Recognition of the cystatin-like inhibitor EPIC1 by a nanobody

A single lysine is the only positively charged residue in the site studied here, a surface on EPIC1, a cystatin-like cysteine protease inhibitor from Phytophthora. It lies on a strand, with a short helix on one side and a loop rich in glycine, asparagine and cysteine on the other. The binder is a nanobody, a single antibody domain that reaches its target mainly through three loops, CDR1, CDR2 and CDR3. Every structure described here is modelled, and every verdict on binding is a prediction that rests on a computed judgement of the interface, not a measurement.

Target, EPIC1: MTFLRPILALLAATALVTTSAQVDGGYSKKEVTPEDMELLQKAQSNVSAYNSDVTSRICYLKVDSLETQVVSGENYKFHVSGCSVNSDNELGGCANQNCESSKYDIVIYSQSWTNTLEVTSITPVK
Starting binder, a nanobody: QVQLVESGGGSAQPGGSLRLSCAVSGSTFTILFMGWFRQAPGKQRELVARIYSDYAFKNYADSVKGRFTISRDNGWNTVYLQSNSLKPEDSAVYYCNVILEDEDTGRVYGYWGQGTQVTVSS

This is the structural model for those sequences.
Amino acid sequence: MTFLRPILALLAATALVTTSAQVDGGYSKKEVTPEDMELLQKAQSNVSAYNSDVTSRICYLKVDSLETQVVSGENYKFHVSGCSVNSDNELGGCANQNCESSKYDIVIYSQSWTNTLEVTSITPVK
Amino acid sequence: QVQLVESGGGSAQPGGSLRLSCAVSGSTFTILFMGWFRQAPGKQRELVARIYSDYAFKNYADSVKGRFTISRDNGWNTVYLQSNSLKPEDSAVYYCNVILEDEDTGRVYGYWGQGTQVTVSS
């Protein structure tokens, strides 16, 4: 008698939790770690990892912040300061050049269990 | 007025070690990162290792991972490259690189050292 009431309440709470947990993910702020920096360098320095629609070519100077979004895998949005470059050899961290830095958002899709990394966008920011 | 002075190059036997140093002076700008590149005859200059001031990040070329270690002193005056298990294909001129930022203007400057020769042969 009393045990049936707690079971029904648990099922209802579980259903409500799962319904409210269906909020499609926006980006959440993440503290940048050395592993995040390795992910950025590995993907952004490698033109073979770029989606064919990504035409911007930059080198990055520093990462200002990072946001992540859970998908089937994870999207990493790096907010970087960087410079335009003229060659695929100059991708990744900047090596030289007197430049005026600009802000860019770099989005990288990561699926660790398949070793998938893809640069899906590089967008100038005002 | 920025000066980069490399040292520690020279000859080594296969399997030997060298420690490269690069001393940076002449600027009060913030160091964003420092690193080592190398260039063998007939080849393009390539990244060897880079150390960033942020996030304790170090980046290595695949060809040197596990053999080379980049480090710096606490004042960011000097960057080091400990080069172990040397191979003949590591023979090159090694160049120090530093990226500085003027935080007041956001202007960024890159500098290169003069290069130091590393030769690995019997």

Residues are numbered sequentially along each chain. The lysine is the target's Lys62, and in the starting model the binder's Glu101, in CDR3, forms a salt bridge with it. CDR1 and CDR2 cover the strand from Tyr60 to Asp64 and the helix carrying Met37, Glu38 and Gln41, while CDR3 runs along the loop from Cys94 to Ser101. Each mutant below is built from the best design so far, which at the outset is the starting binder.

The first mutant carries serine in place of Tyr52 and threonine in place of Tyr55, both in CDR2. Per the model, this pair of replacements probably impairs recognition of the target severely, and the starting binder is kept. Tyr52 lies against the target's Tyr60. Tyr55 covers Val32, Met37 and Val63, and its side chain hydrogen-bonds to the backbone of Val63. The model finds no reliable placement for the mutant, so its new contacts cannot be read. A likely reason is that two small side chains cannot cover the surface that two aromatic rings did.

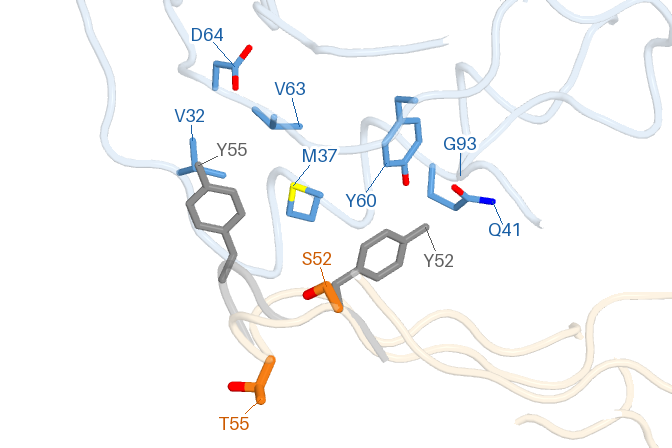
Serine in place of Tyr52 and threonine in place of Tyr55, laid onto the earlier design's pose near the target's Val32, Met37, Tyr60 and Val63, with old side chains in gray, new ones in orange and target residues in blue. Each close-up shows one of several predicted models, with close polar atoms joined by dashes; the text follows the consensus of the predictions, so the two can differ.

The next mutant carries tyrosine in place of Phe33, in CDR1, and proline in place of Tyr109, in CDR3. The predicted outcome of these replacements is a loss of binding to the target, so they are not kept. Phe33 rests against Leu61 and Cys94. Tyr33 stays against Cys94 and its side chain gains a hydrogen bond to that residue's backbone, but it leaves Leu61. Position 109 makes only slight contact with Asn98 before and after. Elsewhere, the binder's Asn97 loses its hydrogen bond to the backbone of Ala95. The new hydrogen bond perhaps does not repay these losses, though the two replacements are not separated.

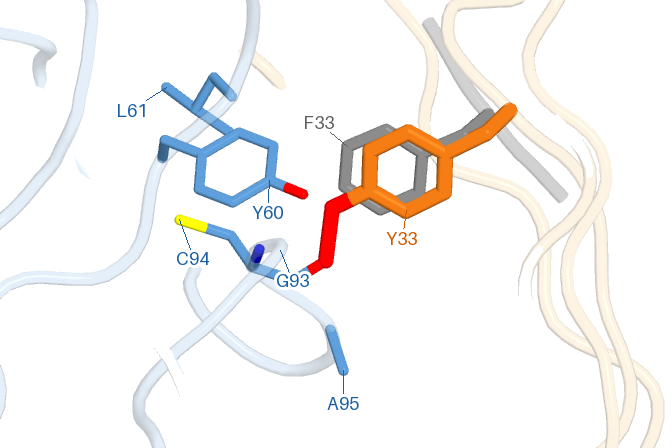
Tyrosine in place of Phe33, near the target's Leu61, Cys94 and Ala95.

Tyrosine now stands in place of Leu32, in CDR1, and tryptophan in place of Arg107, in CDR3. Once both are in the sequence, affinity is expected to be much lower, and the starting binder stands. Leu32 sits on the target's Leu61, a contact between two greasy side chains, while Arg107 lightly meets Cys99 and Glu100. No dependable pose emerges for the mutant. Tryptophan gives up a positive charge close to the acidic Glu100, which may contribute, but tyrosine at 32 could equally be at fault.

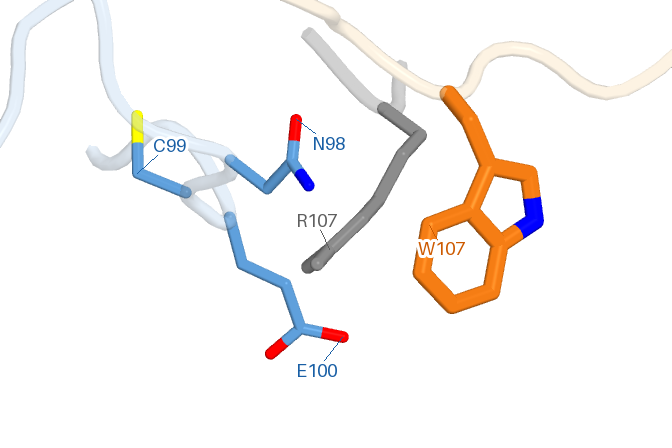
Tryptophan in place of Arg107, laid onto the earlier design's pose near the target's Asn98, Cys99 and Glu100.

Alanine in place of Tyr55, in CDR2, and phenylalanine in place of Ile99, in CDR3, on the binder: predicted binding is far down against the best design so far, which remains the starting binder. Tyr55 has the contacts already described, with Val32, Met37 and Val63, and Ile99 lies against the small Ala95. Again the model cannot place the mutant with confidence. Alanine is probably too small to fill the space of the tyrosine, and it has no polar group to hydrogen-bond to Val63. The part played by the bulkier phenylalanine is unknown.

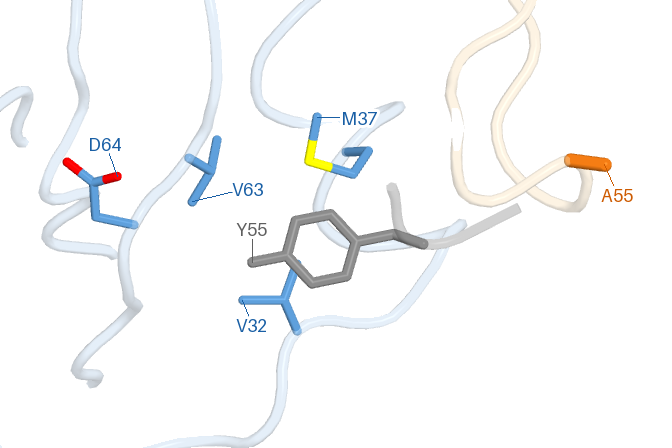
Alanine in place of Tyr55, laid onto the earlier design's pose near the target's Val32, Met37, Val63 and Asp64.

The following mutant has one replacement, isoleucine in place of Phe33 in CDR1. The binder bearing it is predicted to engage the target more tightly than the best design so far does, and it becomes the new best. Isoleucine itself makes only light contact with Tyr60, Leu61 and Cys94. The gains appear in CDR3, where Ile99 now lies against Cys94, and Arg107 and Val108 against Cys99. The smaller side chain may leave CDR3 room to settle closer to the target's loop.

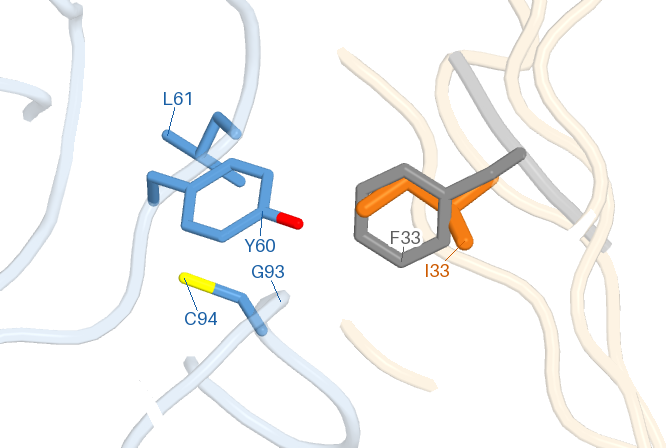
Isoleucine in place of Phe33, near the target's Tyr60, Leu61, Gly93 and Cys94.

Isoleucine then takes the place of Phe57, in CDR2, and phenylalanine that of Tyr111, in CDR3. As for these replacements, the binder ends up binding worse by prediction, and they are dropped. Phe57 lies across Met37, Glu38 and Gln41 on the target's helix. Isoleucine keeps Met37 and adds Val32, but leaves Glu38 and Gln41. Tyr52 gains contact with Met37, while Tyr55 loses Met37 and both its packing and its hydrogen bond at Val63. Position 111 has no steady contact with the target either way. A smaller side chain without a ring probably covers the helix less well.

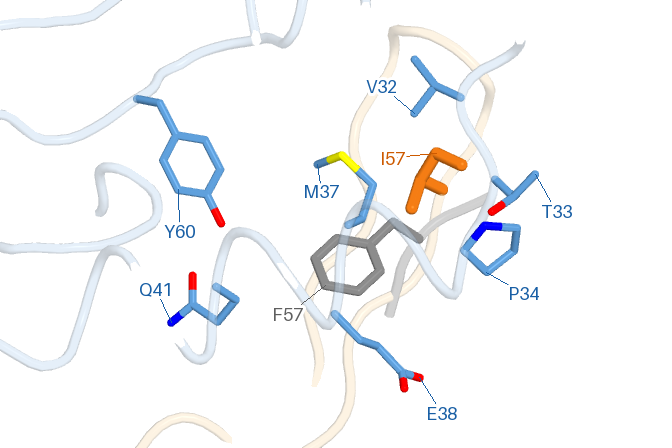
Isoleucine in place of Phe57, near the target's Val32, Met37, Glu38 and Gln41.

The same two positions change again, with leucine in place of Phe57 and arginine in place of Tyr111. Per the model, the pair probably impairs recognition of the target badly, and the best design so far is unchanged. The contacts at stake are again those of Phe57 with Met37, Glu38 and Gln41, but no trustworthy pose shows what becomes of them. The missing aromatic ring is a plausible cause. The new charge at 111 cannot be excluded as another.

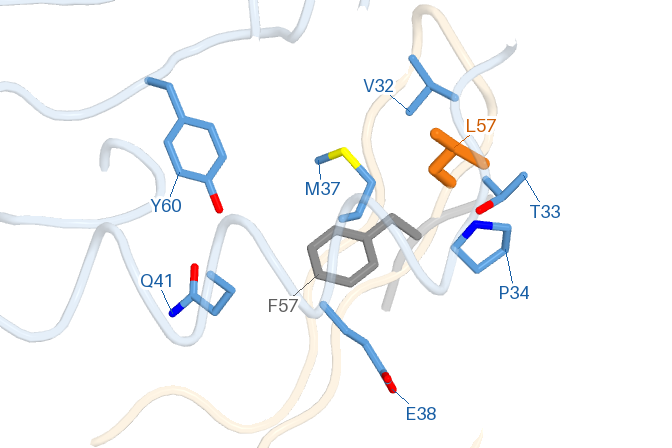
Leucine in place of Phe57, near the target's Met37, Glu38 and Gln41.

Another mutant carries tyrosine in place of Phe57, in CDR2, and leucine in place of Gly106, in CDR3. The predicted outcome of these replacements is a gain in binding to the target, and both are carried forward. Tyr57 keeps the contacts with Met37, Glu38 and Gln41 and adds a hydrogen bond to Glu38. Leu106 keeps the backbone pairing of Gly106 with Ser101, with one more hydrogen bond from its own backbone. The tyrosine's hydroxyl probably suits the acidic Glu38, although the gain belongs to the pair.

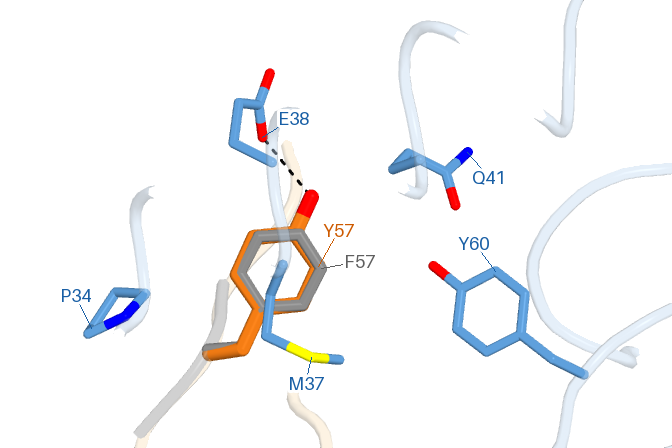
Tyrosine in place of Phe57, near the target's Met37, Glu38 and Gln41.

Two more CDR3 positions change, with glutamate in place of Leu100 and proline in place of Gly110. Once they are in the sequence, affinity is expected to be higher, and both are kept. Position 100 has no steady contact with the target before or after. Gly110 pairs through its backbone with Gln97. Proline gives up that pairing but lies against Asn96, Gln97 and Asn98. Nearby, Glu101 gains a hydrogen bond to Ser101, and the side chain of Arg107 gains one to the backbone of Asn98. Proline's larger surface may help, but glutamate's share is not isolated.

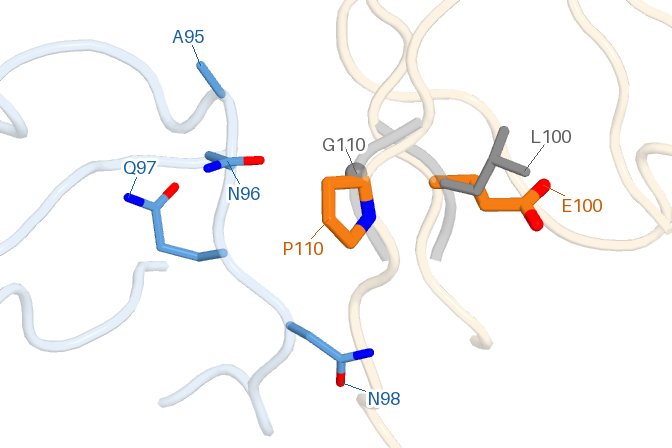
Glutamate in place of Leu100 and proline in place of Gly110, near the target's Ala95, Asn96, Gln97 and Asn98.

Phenylalanine in place of Tyr52 and serine in place of Asp54, both in CDR2, with valine in place of Ile99 and arginine in place of Leu106, both in CDR3, on the binder: predicted binding is up against the best design so far, and all four are carried forward. Phe52 keeps its place against Tyr60 and Gly93. Ser54 lies against Lys62 and Val63 and hydrogen-bonds to the backbone of Val63, where aspartate made only light contact. Val99 keeps Ala95 but loses Cys94. Arg106 keeps the backbone pairing with Ser101, and its side chain adds a salt bridge with Glu100 and a hydrogen bond to the backbone of Ser101. There are costs: Arg50 loses a hydrogen bond to the backbone of Cys94, and Tyr55 leaves Met37 and exchanges its bond at Val63 for one to the backbone of Asp64. The opposite charges of Arg106 and Glu100 are a likely source of gain, but the four are never separated.

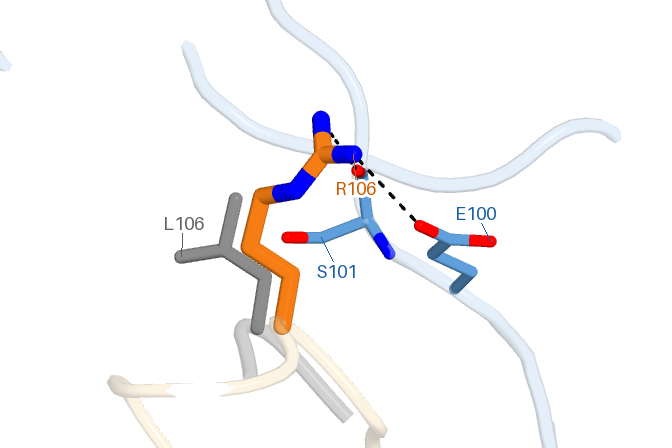
Arginine in place of Leu106, near the target's Glu100 and Ser101.

Lysine in place of Arg107, in CDR3, comes alone. The binder bearing it is predicted to engage the target about as tightly as the best design so far does, and arginine is retained. Arg107 hydrogen-bonds to Asn98 and lies against Cys99, whereas lysine only grazes Cys99. The contacts alone would suggest a loss, so they do not explain the result. Both side chains carry a positive charge, which may be what matters here.

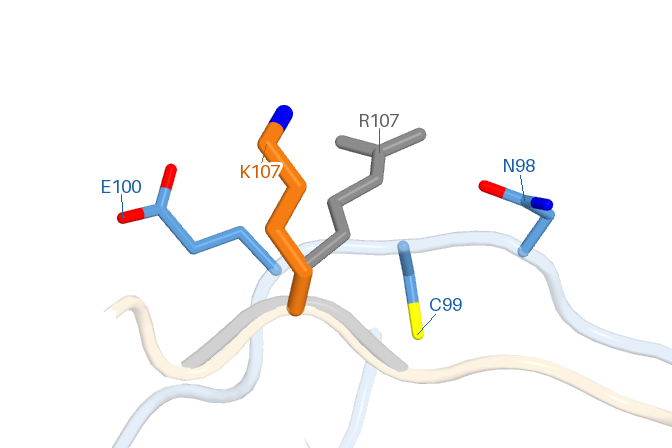
Lysine in place of Arg107, near the target's Asn98, Cys99 and Glu100.

Leucine in place of Ile33, in CDR1, is joined by glycine in place of Ser54, in CDR2. As for these replacements, the binder is predicted to end up binding about as well as before, and neither is adopted. Leu33 stays against Leu61 but exchanges Cys94 for Gly93. Gly54 loses every steady contact that Ser54 made with Lys62 and Val63. In return, Arg50 recovers its hydrogen bond to the backbone of Cys94, and Tyr55 returns to Met37 and to the backbone of Val63, leaving that of Asp64. These gains may offset the losses.

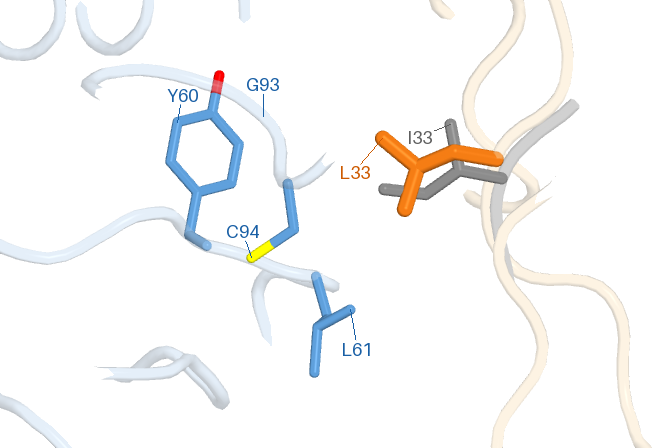
Leucine in place of Ile33, near the target's Tyr60, Leu61, Gly93 and Cys94.

Phenylalanine now returns in place of Ile33, in CDR1, with serine in place of Pro110, in CDR3. Per the model, the pair probably impairs recognition of the target, and the best design so far is kept. Phe33 leaves Leu61 and lies against Cys94 and Ala95. Ser110 loses proline's contacts with Asn96, Gln97 and Asn98, keeping only a hydrogen bond from its backbone to Asn98. Arg50 gains a hydrogen bond to the backbone of Cys94, but the binder's Asn97 and Val99 both lose Ala95. The bulkier ring at 33 may crowd CDR3, though the serine may be as much to blame.

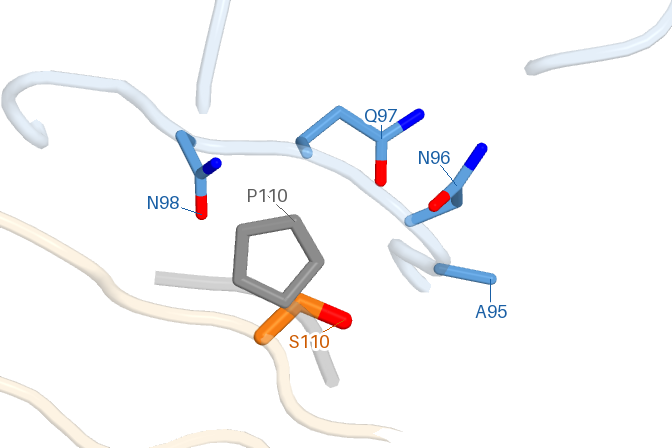
Serine in place of Pro110, near the target's Ala95, Asn96, Gln97 and Asn98.

Isoleucine in place of Leu32, in CDR1, is another lone replacement. Its predicted outcome is no real change in binding to the target, and leucine stays. Ile32 keeps Leu61 and adds Lys62. Arg106 gains a hydrogen bond from its backbone to Ser101, while Ile33 loses Cys94 and Ser54 loses Lys62. The two side chains are alike in size and greasiness, which probably accounts for the even result.

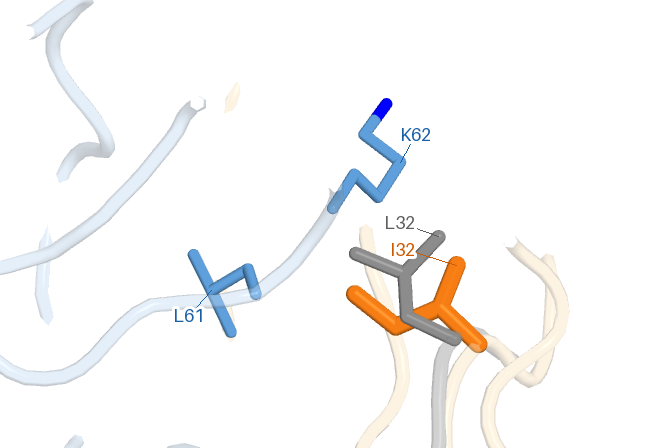
Isoleucine in place of Leu32, near the target's Leu61 and Lys62.

The last mutant combines alanine in place of Arg50 and tryptophan in place of Tyr57, both in CDR2, with asparagine in place of Arg107 and valine in place of Pro110, both in CDR3. Once all four are in the sequence, affinity is expected to be far lower, and they are rejected. Arg50 lies against Gly93 and hydrogen-bonds to its backbone, Tyr57 holds Met37 and Glu38, Arg107 reaches Asn98 and Cys99, and Pro110 covers Asn96 to Asn98. The model offers no firm placement to show what survives. Two positive charges are lost, which may matter, but no single replacement can be blamed.

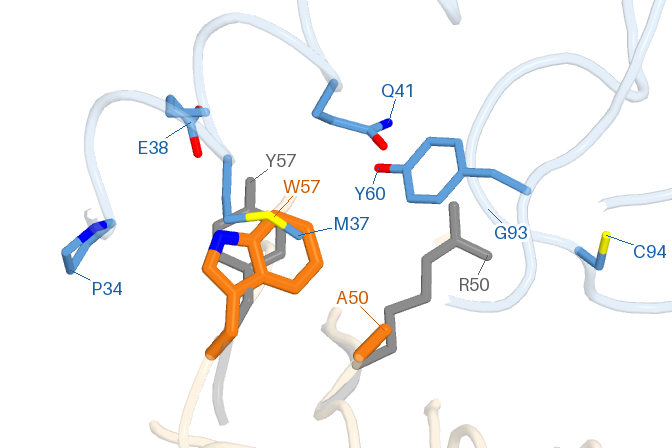
Alanine in place of Arg50 and tryptophan in place of Tyr57, laid onto the earlier design's pose near the target's Met37, Glu38, Gly93 and Cys94.

The overall best is therefore the mutant that brought in Phe52, Ser54, Val99 and Arg106, on top of the earlier Ile33, Tyr57, Glu100 and Pro110. It is predicted to bind far better than the starting binder.

Best design: QVQLVESGGGSAQPGGSLRLSCAVSGSTFTILIMGWFRQAPGKQRELVARIFSSYAYKNYADSVKGRFTISRDNGWNTVYLQSNSLKPEDSAVYYCNVVEEDEDTRRVYPYWGQGTQVTVSS

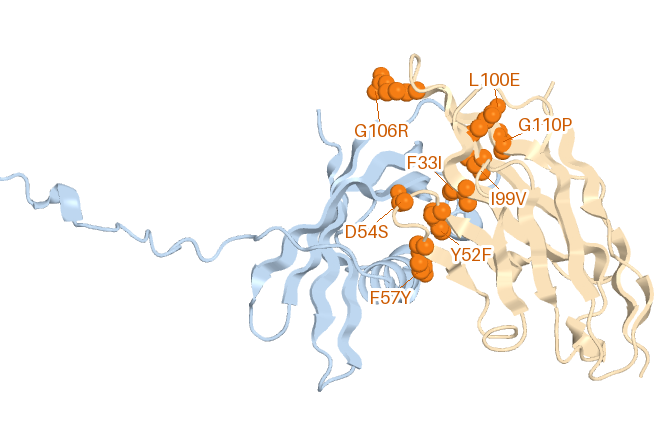
The whole modelled complex, with the target in pale blue, the binder in pale orange and the side chains that differ from the starting binder as orange spheres.

What this target wants from a binder falls into three areas. On the strand and helix, the predictions favor aromatic side chains at binder positions 52, 55 and 57: phenylalanine or tyrosine at 52, tyrosine at 55, and tyrosine at 57, where it can also hydrogen-bond to Glu38. Small or aliphatic replacements there all do worse, though always in company, and tryptophan at 57 appears only in a poor combination. Around Leu61, they favor leucine or isoleucine at 32 and a medium-sized aliphatic side chain at 33. Isoleucine beats phenylalanine at 33 in a direct comparison, and tyrosine appears at either position only in weaker pairs.

Along the loop from Cys94 to Ser101, the predictions favor positive charge near Glu100, with arginine at 106 and arginine or lysine at 107, and proline at 110 against the asparagines. Serine and valine at 110 occur only in weaker combinations, so the case for proline is suggestive. A compact aliphatic residue suits 99, beside Ala95. Arg50, against Gly93, is best left alone, as its only replacement falls within a poor combination. Position 54 seems tolerant, since glycine there, paired with leucine at 33, costs nothing clear. Glu101, the partner of Lys62, is never changed, so its salt bridge is a sensible feature to keep, but its worth remains untested.